Side-chain replacements in a minibinder against a bacterial HTH cro/C1-type domain-containing protein

Target sequence: MTVAHKPRLTEELLNRLLATDKIDAYLNEEHIVDHDLTDYLRALLDTHDLKRAAVARESGLNATVVYDIFSGKSRPGRDHAIMLSIGLNCDLRETQRLLRLAGVSELWCKQRRDAIIIWCIEHGFDLAATDDELQRLGERPLLQSK

Starting binder sequence: SREKLEQFLERFRRMVERLKQRYKRLVRRLEKHVKDEEEIERKMREFLRTALRMFRYFFRLFIRILRQ

The two are predicted to dock like this:
């Protein structure tokens, strides 16, 4: 048994949220603070030793779109967030956190398109290789089709 | 064709660079957080297996280009 099963903090927090008479009390007591997507993106640049220009090139997104996302002027849609994670050379854990912070659904291994994307991310595939596999297997590519 | 081979070589170079960066991050993590020599070897073997799958993907792509 390699996984410890402990009570989930998220479930406990949800129960406390649902039980509170006043939302203000819950927010203050639990110190609920949203992590900013832009803070995480900048941390990834630093830990991965990347520049925004390289991320734009590798993600297949217009440089202005990437810069707007990094500055917080815009939020990416789901496919753009996935493309951004590929451009940042993220592993699955980093990709899922990026998607969550972007406010979009995480990848789910039981969804066919998502499973292909997960496998490609974990094998270090770039955008073109990922889209090749998606297209080969009959799924919609990440890069905008015409 | 020559144009497709040039595109393949550029994609391959970029994928090698991505793999190199992932390797650097793995080594850094192992140096900071792992002291058990057997666990280090296991993690490096997992990385190698993943890299070989990526190289196999590009080898198959290369063969497809040659058969055109």
């Amino acid at each position: 048994m390699t996984v410890a099963h402990k009570p989930r903090l998220t479930e406990e927090l949800l129960n406390r949220l649902l039980a509170t008479d006043k939302i203000d009390a819950y927010l203050n007591e639990e110190h609920i603070v949203d992590h900013d997507l832009t803070d995480y993106l900048r941390a990834l640049l630093d830990t991965h030793d990347l520049k925004r220009a390289a991320v734009a090139r590798e993600s297949g997104l217009n440089a202005t779109v990437v810069y707007d996302i990094f500055s917080g002027k815009s939020r990416p849609g789901r496919d753009h967030a996935i493309m951004l994670s590929i451009g940042l050379n993220c592993d699955l854990r980093e990709t899922q956190r990026l998607l969550r912070l972007a406010g979009v659904s995480e990848l789910w291994c039981k969804q066919r398109r998502d499973a292909i994307i997960i496998w490609c991310i974990e094998h270090g595939f770039d955008l073109a290789a990922t889209d090749d596999e998606l297209q080969r297997l009959g799924e919609r590519p990440l890069l905008q089709s015409k | 064709s020559r144009e497709k081979l040039e595109q393949f070589l550029e994609r391959f170079r970029r994928m090698v660079e991505r793999l190199k960066q992932r390797y650097k991050r793995l080594v850094r993590r192992l140096e900071k957080h792992v002291k058990d020599e057997e666990e280090i070897e296991r993690k490096m073997r997992e990385f190698l297996r993943t890299a070989l799958r990526m190289f196999r993907y590009f080898f198959r792509l290369f063969i497809r280009i040659l058969r055109q």

All structures and outcomes here are computed predictions, and none has been checked by experiment.

1. Modelled Arg18 to His, Arg25 to Ser and Arg28 to Leu, all in the binder's first helix. Predicted verdict: a large loss, with no reliable placement on the target. In the parent, Arg18 hydrogen-bonds to target Asn89 and the backbone of Ile86, Gly124 and Phe125. Arg25 rests against target His48 and bonds to Asn89's backbone, while Arg28 only grazes target Thr47. The shorter side chains probably cannot keep those bonds, so the starting design stays.

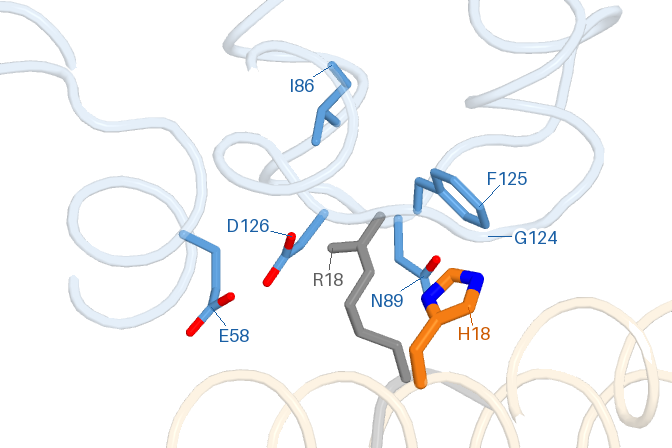
Arg18 to His, overlaid on the parent's pose near target Ile86, Asn89, Gly124 and Phe125, with the old side chain gray, the new one orange and target residues blue. Only one of the repeated predictions is pictured each time, with dashes for its possible hydrogen bonds; the text goes by what most predictions agree on, which may be fewer bonds.

2. Grafting Arg18 to Ile and Tyr57 to His onto the parent greatly loosens its predicted grip, leaving no trustworthy pose. Isoleucine has no side-chain donors to replace arginine's. Tyr57, in the second helix, had lain against target Phe125, Ala129 and Glu133 and hydrogen-bonded to Asp132. Either replacement could be responsible.

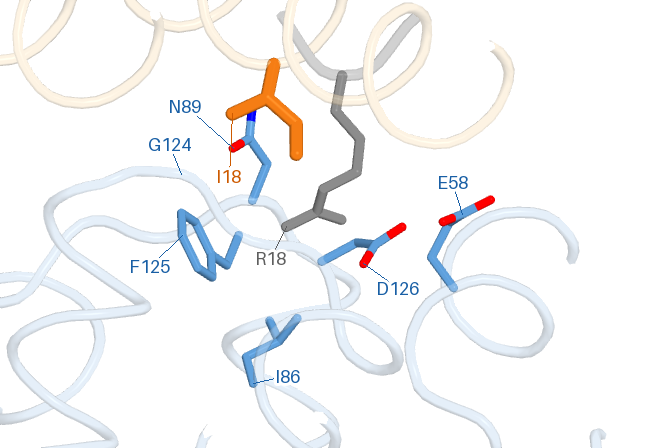
Arg18 to Ile, with target Ile86, Asn89, Gly124 and Phe125.

3. In the model, Thr50 to Gly in the second helix appears to boost binding. Threonine sat against target His123, which glycine hardly reaches. Target Phe125 gains contact with binder Arg53 and loses it with Tyr57. Glycine usually costs helix stability, but removing bulk here may let the helix settle more comfortably. This variant becomes the parent.

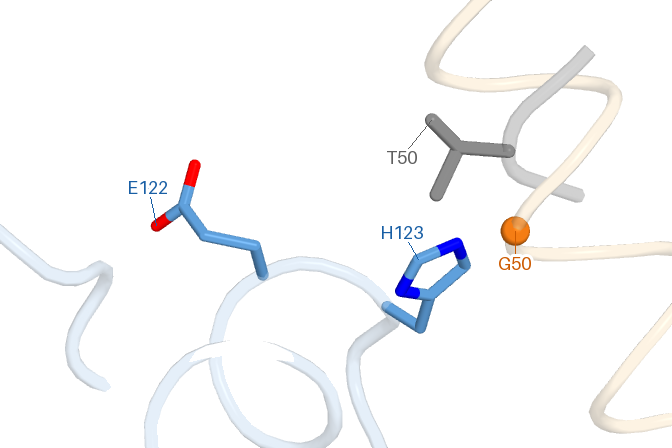
Thr50 to Gly, with target Glu122 and His123.

4. Next to the parent, the Arg18 to Phe variant is predicted to bind far worse, and its position is uncertain. This lone replacement shows that Arg18 matters in itself. Its guanidinium group can donate hydrogen bonds to several target backbone carbonyls at once, which a phenyl ring cannot do.

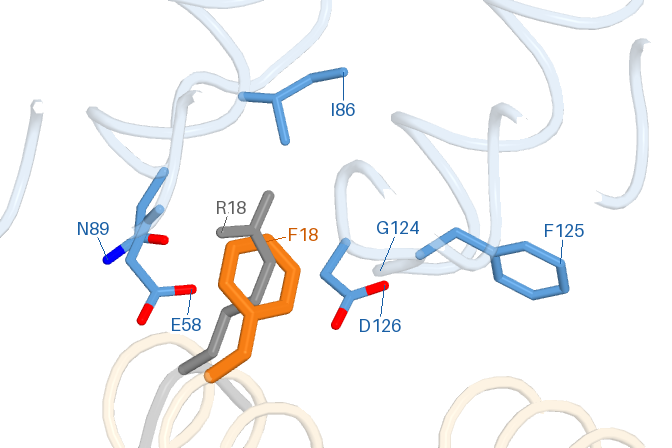
Arg18 to Phe, with target Ile86, Asn89, Gly124 and Phe125.

5. Modelled Arg18 to Gln and Gln21 to Ala. Predicted verdict: a large loss, without a dependable pose. Gln21, in the first helix, only brushed target His48 and Asn89, so position 18 is the likelier cause. Glutamine is polar, but it is shorter than arginine, uncharged and poorer in donors.

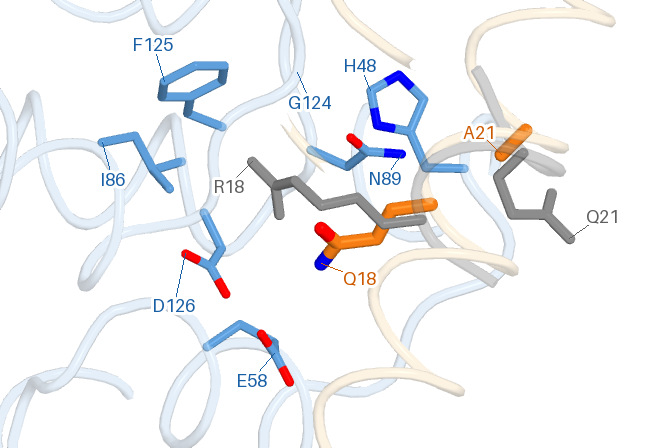
Arg18 to Gln and Gln21 to Ala, with target His48, Ile86, Asn89 and Gly124.

6. Putting Tyr57 to Ala into the parent sharply weakens its modelled grip. Tyrosine lay against target Ala129 and Asp132 and hydrogen-bonded to the latter, whereas alanine makes no lasting contact. Binder Arg11 also loses its salt bridge to target Asp126. A ring with a polar tip seems well suited to this partly acidic target helix.

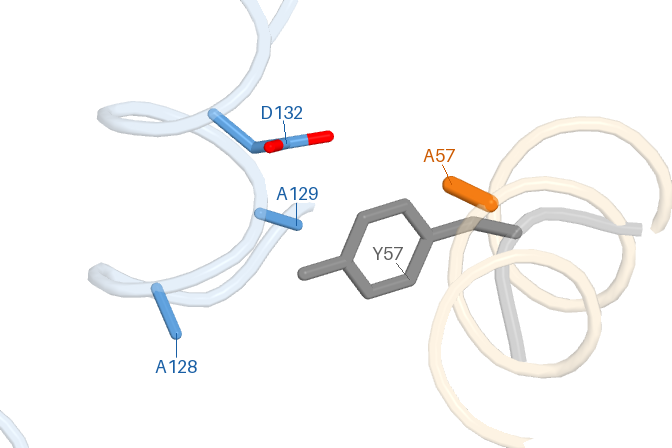
Tyr57 to Ala, with target Ala128, Ala129 and Asp132.

7. Together, Gln21 to Arg and Arg49 to Glu appear neutral for predicted binding. Arg21 reaches further than glutamine, bonding to the backbone of target His48 and Asp49, forming a salt bridge with Asp49 and touching Leu50. Position 49, in the binder's second helix, stays clear of the target. Binder Arg53 loses its hydrogen bond to target His123, perhaps offsetting the new contacts. The parent is kept.

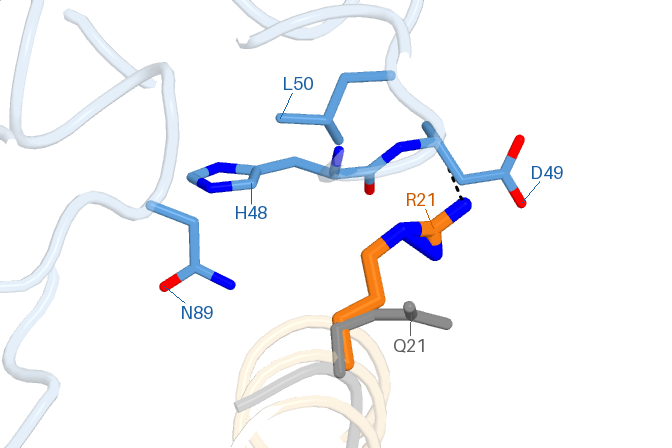
Gln21 to Arg, with target His48, Asp49, Leu50 and Asn89.

8. Compared with the parent, the variant with Arg11 to Tyr, Arg22 to Leu and Arg25 to Tyr is expected to bind far worse, and no convincing pose emerges. Along the first helix, Arg11 paired with target Asp126, Arg22 bonded to target Asn89 and the backbone of Cys90 and Ile121, and Arg25 bonded to Asn89's backbone. Three charged donors go at once, so their shares cannot be separated.

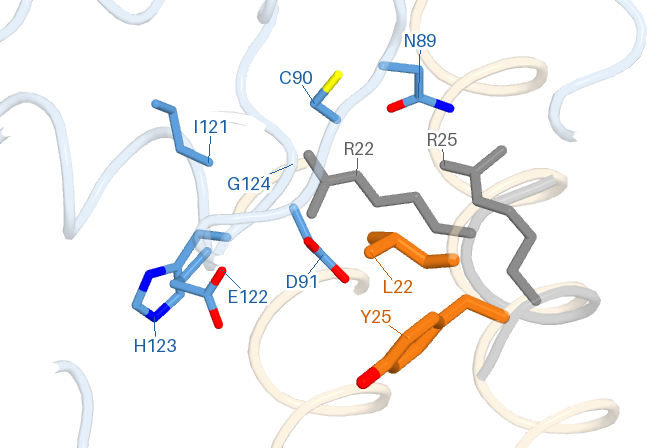
Arg22 to Leu and Arg25 to Tyr, overlaid on the parent's pose near target Asn89, Cys90 and Ile121.

9. Modelled Leu19 to His, His33 to Glu and Arg49 to Glu. Predicted verdict: a gain. Leu19 in the first helix made no steady contact, but histidine hydrogen-bonds to the backbone of target His123 and rests on Gly124. Glu33, late in that helix, just reaches target Arg93, and Glu49 remains out of contact. The new bond is a plausible cause, though nothing isolates it. All three replacements carry forward.

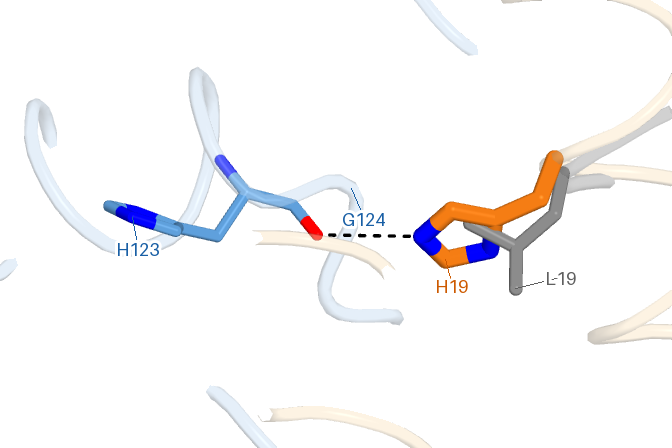
Leu19 to His, with target His123 and Gly124.

10. Grafting Glu33 to Leu and Glu39 to Phe onto the parent loosens its computed grip considerably. Position 33 loses its faint contact with target Arg93, position 39 in the second helix has none either way, and binder His19 loses its bond to target His123. Trading two acids for hydrophobic residues may act indirectly, since the local contacts hardly explain a drop this large.

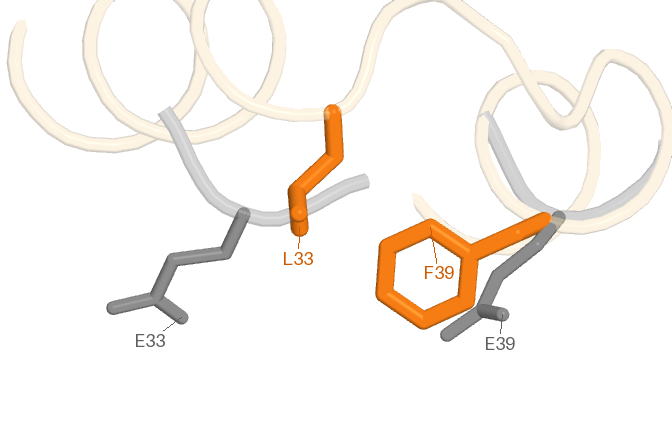
Glu33 to Leu and Glu39 to Phe, with the old binder overlaid on the new pose and no target residue near enough to draw.

11. In the model, Arg11 to Phe, Arg22 to His and Glu33 to Asn appear to compromise binding severely, leaving the pose unresolved. Phenylalanine cannot form a salt bridge with target Asp126, and histidine is probably too short to link target Asn89, Cys90 and Ile121 as Arg22 did. Glu33's charge goes too, so no single cause stands out.

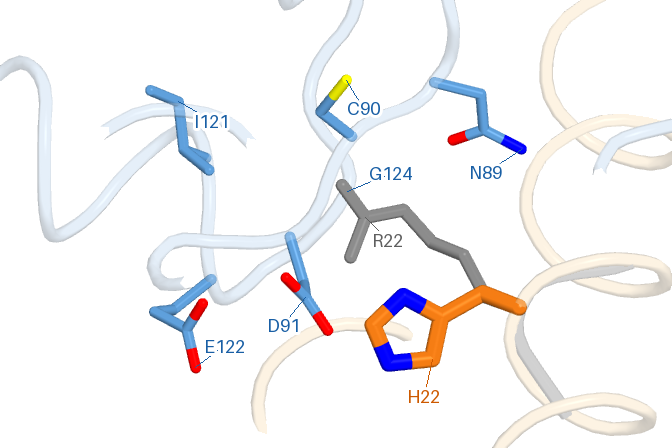
Arg22 to His, overlaid on the parent's pose near target Asn89, Cys90 and Ile121.

12. Next to the parent, the Arg11 to Gln and Glu33 to Tyr variant is predicted to bind much worse. Gln11 merely skims target Asp126, Ala128 and Ala129, and Tyr33 grazes target Ala4 instead of Arg93. Losing the Asp126 salt bridge may contribute, and a new contact between binder Met15 and target Phe125 does not compensate.

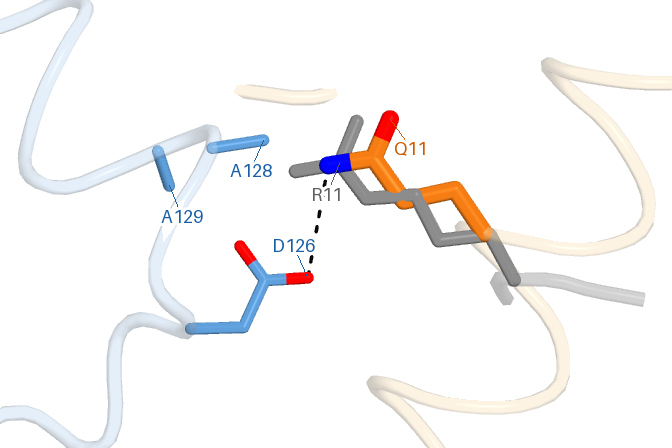
Arg11 to Gln, with target Asp126, Ala128 and Ala129.

13. Modelled Arg22 to Met and Glu33 to Gln. Predicted verdict: a large loss. Methionine still lies against target Gly124 but drops the hydrogen bonds to Asn89, Cys90 and Ile121, suggesting that a long side chain is insufficient without donors. Gln33 has no steady contact and may share the blame.

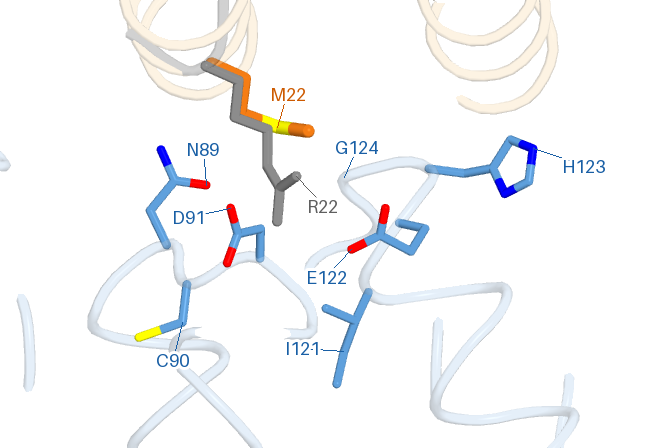
Arg22 to Met, with target Asn89, Cys90, Ile121 and Gly124.

14. Introducing Tyr23 to Leu leaves the parent's predicted grip about the same. Neither side chain at this first-helix position holds any contact with the target, which fits the lack of effect. Tyr23 is retained.

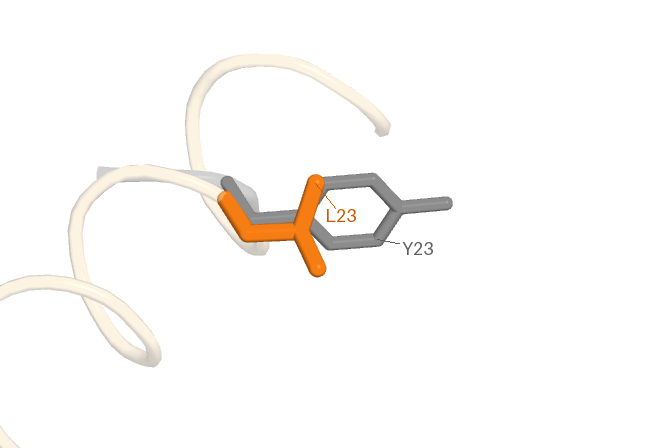
Tyr23 to Leu, with no target residue near enough to draw.

15. Arg11 to Ala with Glu33 to Phe appears to cut modelled binding heavily. Neither new residue engages the target, and the salt bridge to target Asp126 disappears. Every variant replacing Arg11 or Glu33 has fared badly, but always with another replacement, so their separate importance remains uncertain.

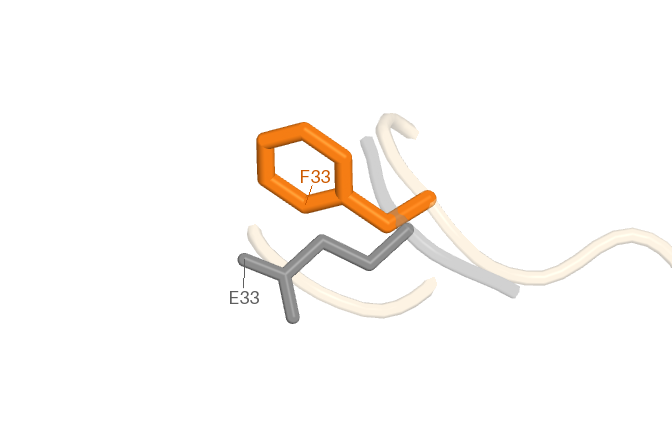
Glu33 to Phe, with the old binder overlaid on the new pose and no target residue near enough to draw.

16. Compared with the parent, the Gln21 to Arg and Arg53 to Ala variant is predicted to bind better. Arg21 bonds to the backbone of target His48 and Asp49. Ala53, in the second helix, keeps arginine's contacts with target Trp119, His123 and Phe125, while binder Met15 and Tyr57 now also meet Phe125. A small side chain may let these aromatics fit more snugly. Arg21 brought no net gain in variant 7, but its context differed, so the credit stays shared. Both replacements carry forward.

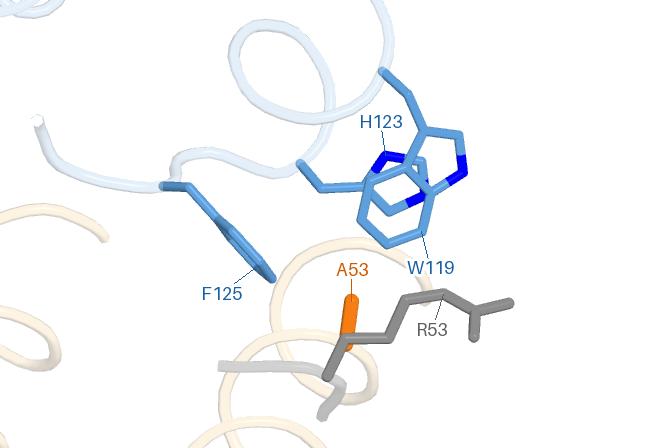
Arg53 to Ala, with target Trp119, His123 and Phe125.

17. Modelled Val34 to Ile and Glu46 to Lys. Predicted verdict: neutral. Position 34, in the binder's loop, stays away from the target. Lys46, in the second helix, adds a salt bridge to target Glu122 where glutamate had no contact. Exposed salt bridges often yield little because water competes for both charges, which may apply here. Neither replacement is kept.

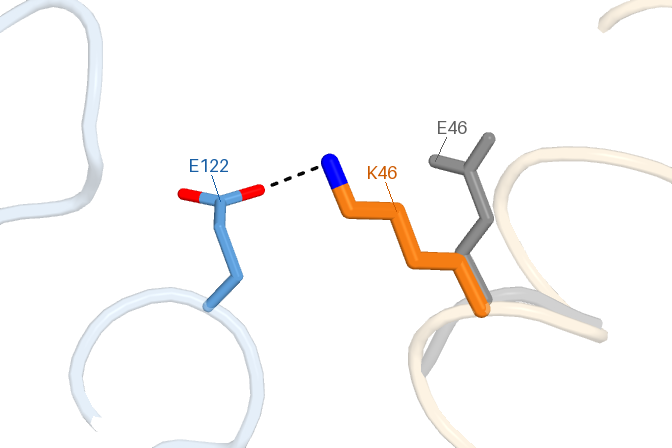
Glu46 to Lys, with target Glu122.

18. Grafting Arg18 to Gln, Arg21 to Asn and Arg25 to Leu onto the parent greatly loosens its predicted grip. Gln18 keeps contact with target Asn89 but loses the bonds to Ile86, Gly124 and Phe125. Asn21 only brushes target His48 and Asn89, and Leu25 still lies on His48 without bonding to Asn89. All three give up hydrogen bonds to the target's backbone, the likely reason for the drop.

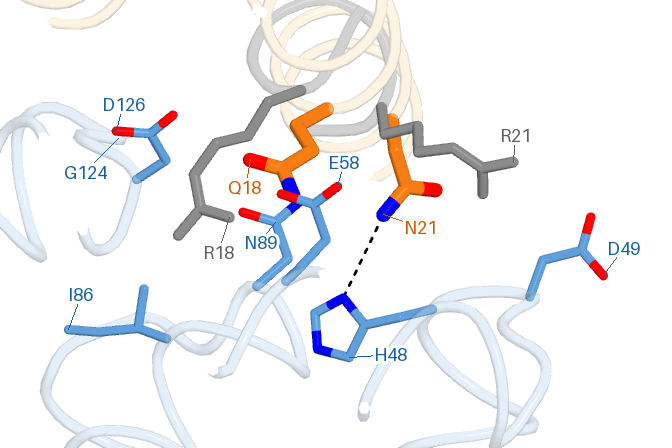
Arg18 to Gln and Arg21 to Asn, with target His48, Asp49, Ile86, Asn89 and Gly124.

The best design overall is variant 16, which carries Leu19 to His, Gln21 to Arg, His33 to Glu, Arg49 to Glu, Thr50 to Gly and Arg53 to Ala. It is predicted to bind far better than the start, with a confidently modelled interface.

Final binder sequence: SREKLEQFLERFRRMVERHKRRYKRLVRRLEKEVKDEEEIERKMREFLEGALAMFRYFFRLFIRILRQ

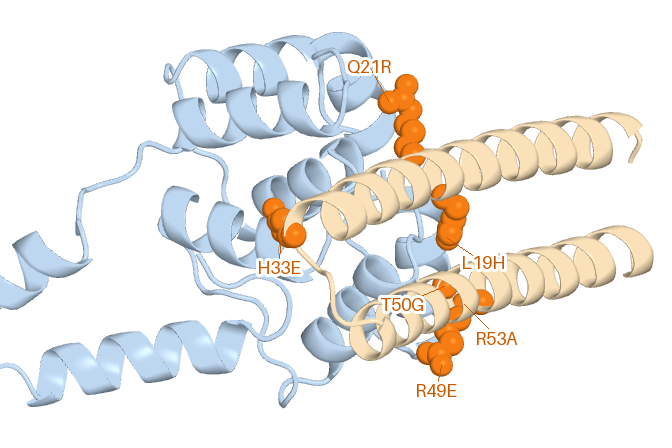
The whole final complex, with the target pale blue, the binder pale orange and side chains that differ from the start as orange spheres.

For this target, the predictions favor long hydrogen-bond donors along the binder's first helix, facing the target's backbone around Asn89 and Gly124. Arg18 has the clearest support. Arg22 and Arg25 extend that network, and His19 and Arg21 add backbone bonds, though these were only tested in combinations. Binder Arg11, Arg29 and Arg60 pair with target Asp126, Asp91 and Glu133 respectively, but variant 17 shows that an extra salt bridge need not help.

On the second helix, the predictions favor Tyr57 against target Phe125, Ala129 and Asp132, and small residues near target His123: glycine at 50 and, less certainly, alanine at 53. They argue against shortening the interface arginines of the first helix, making them hydrophobic or removing Tyr57's ring. Glu33 is also safest left alone, although its contacts do not explain why.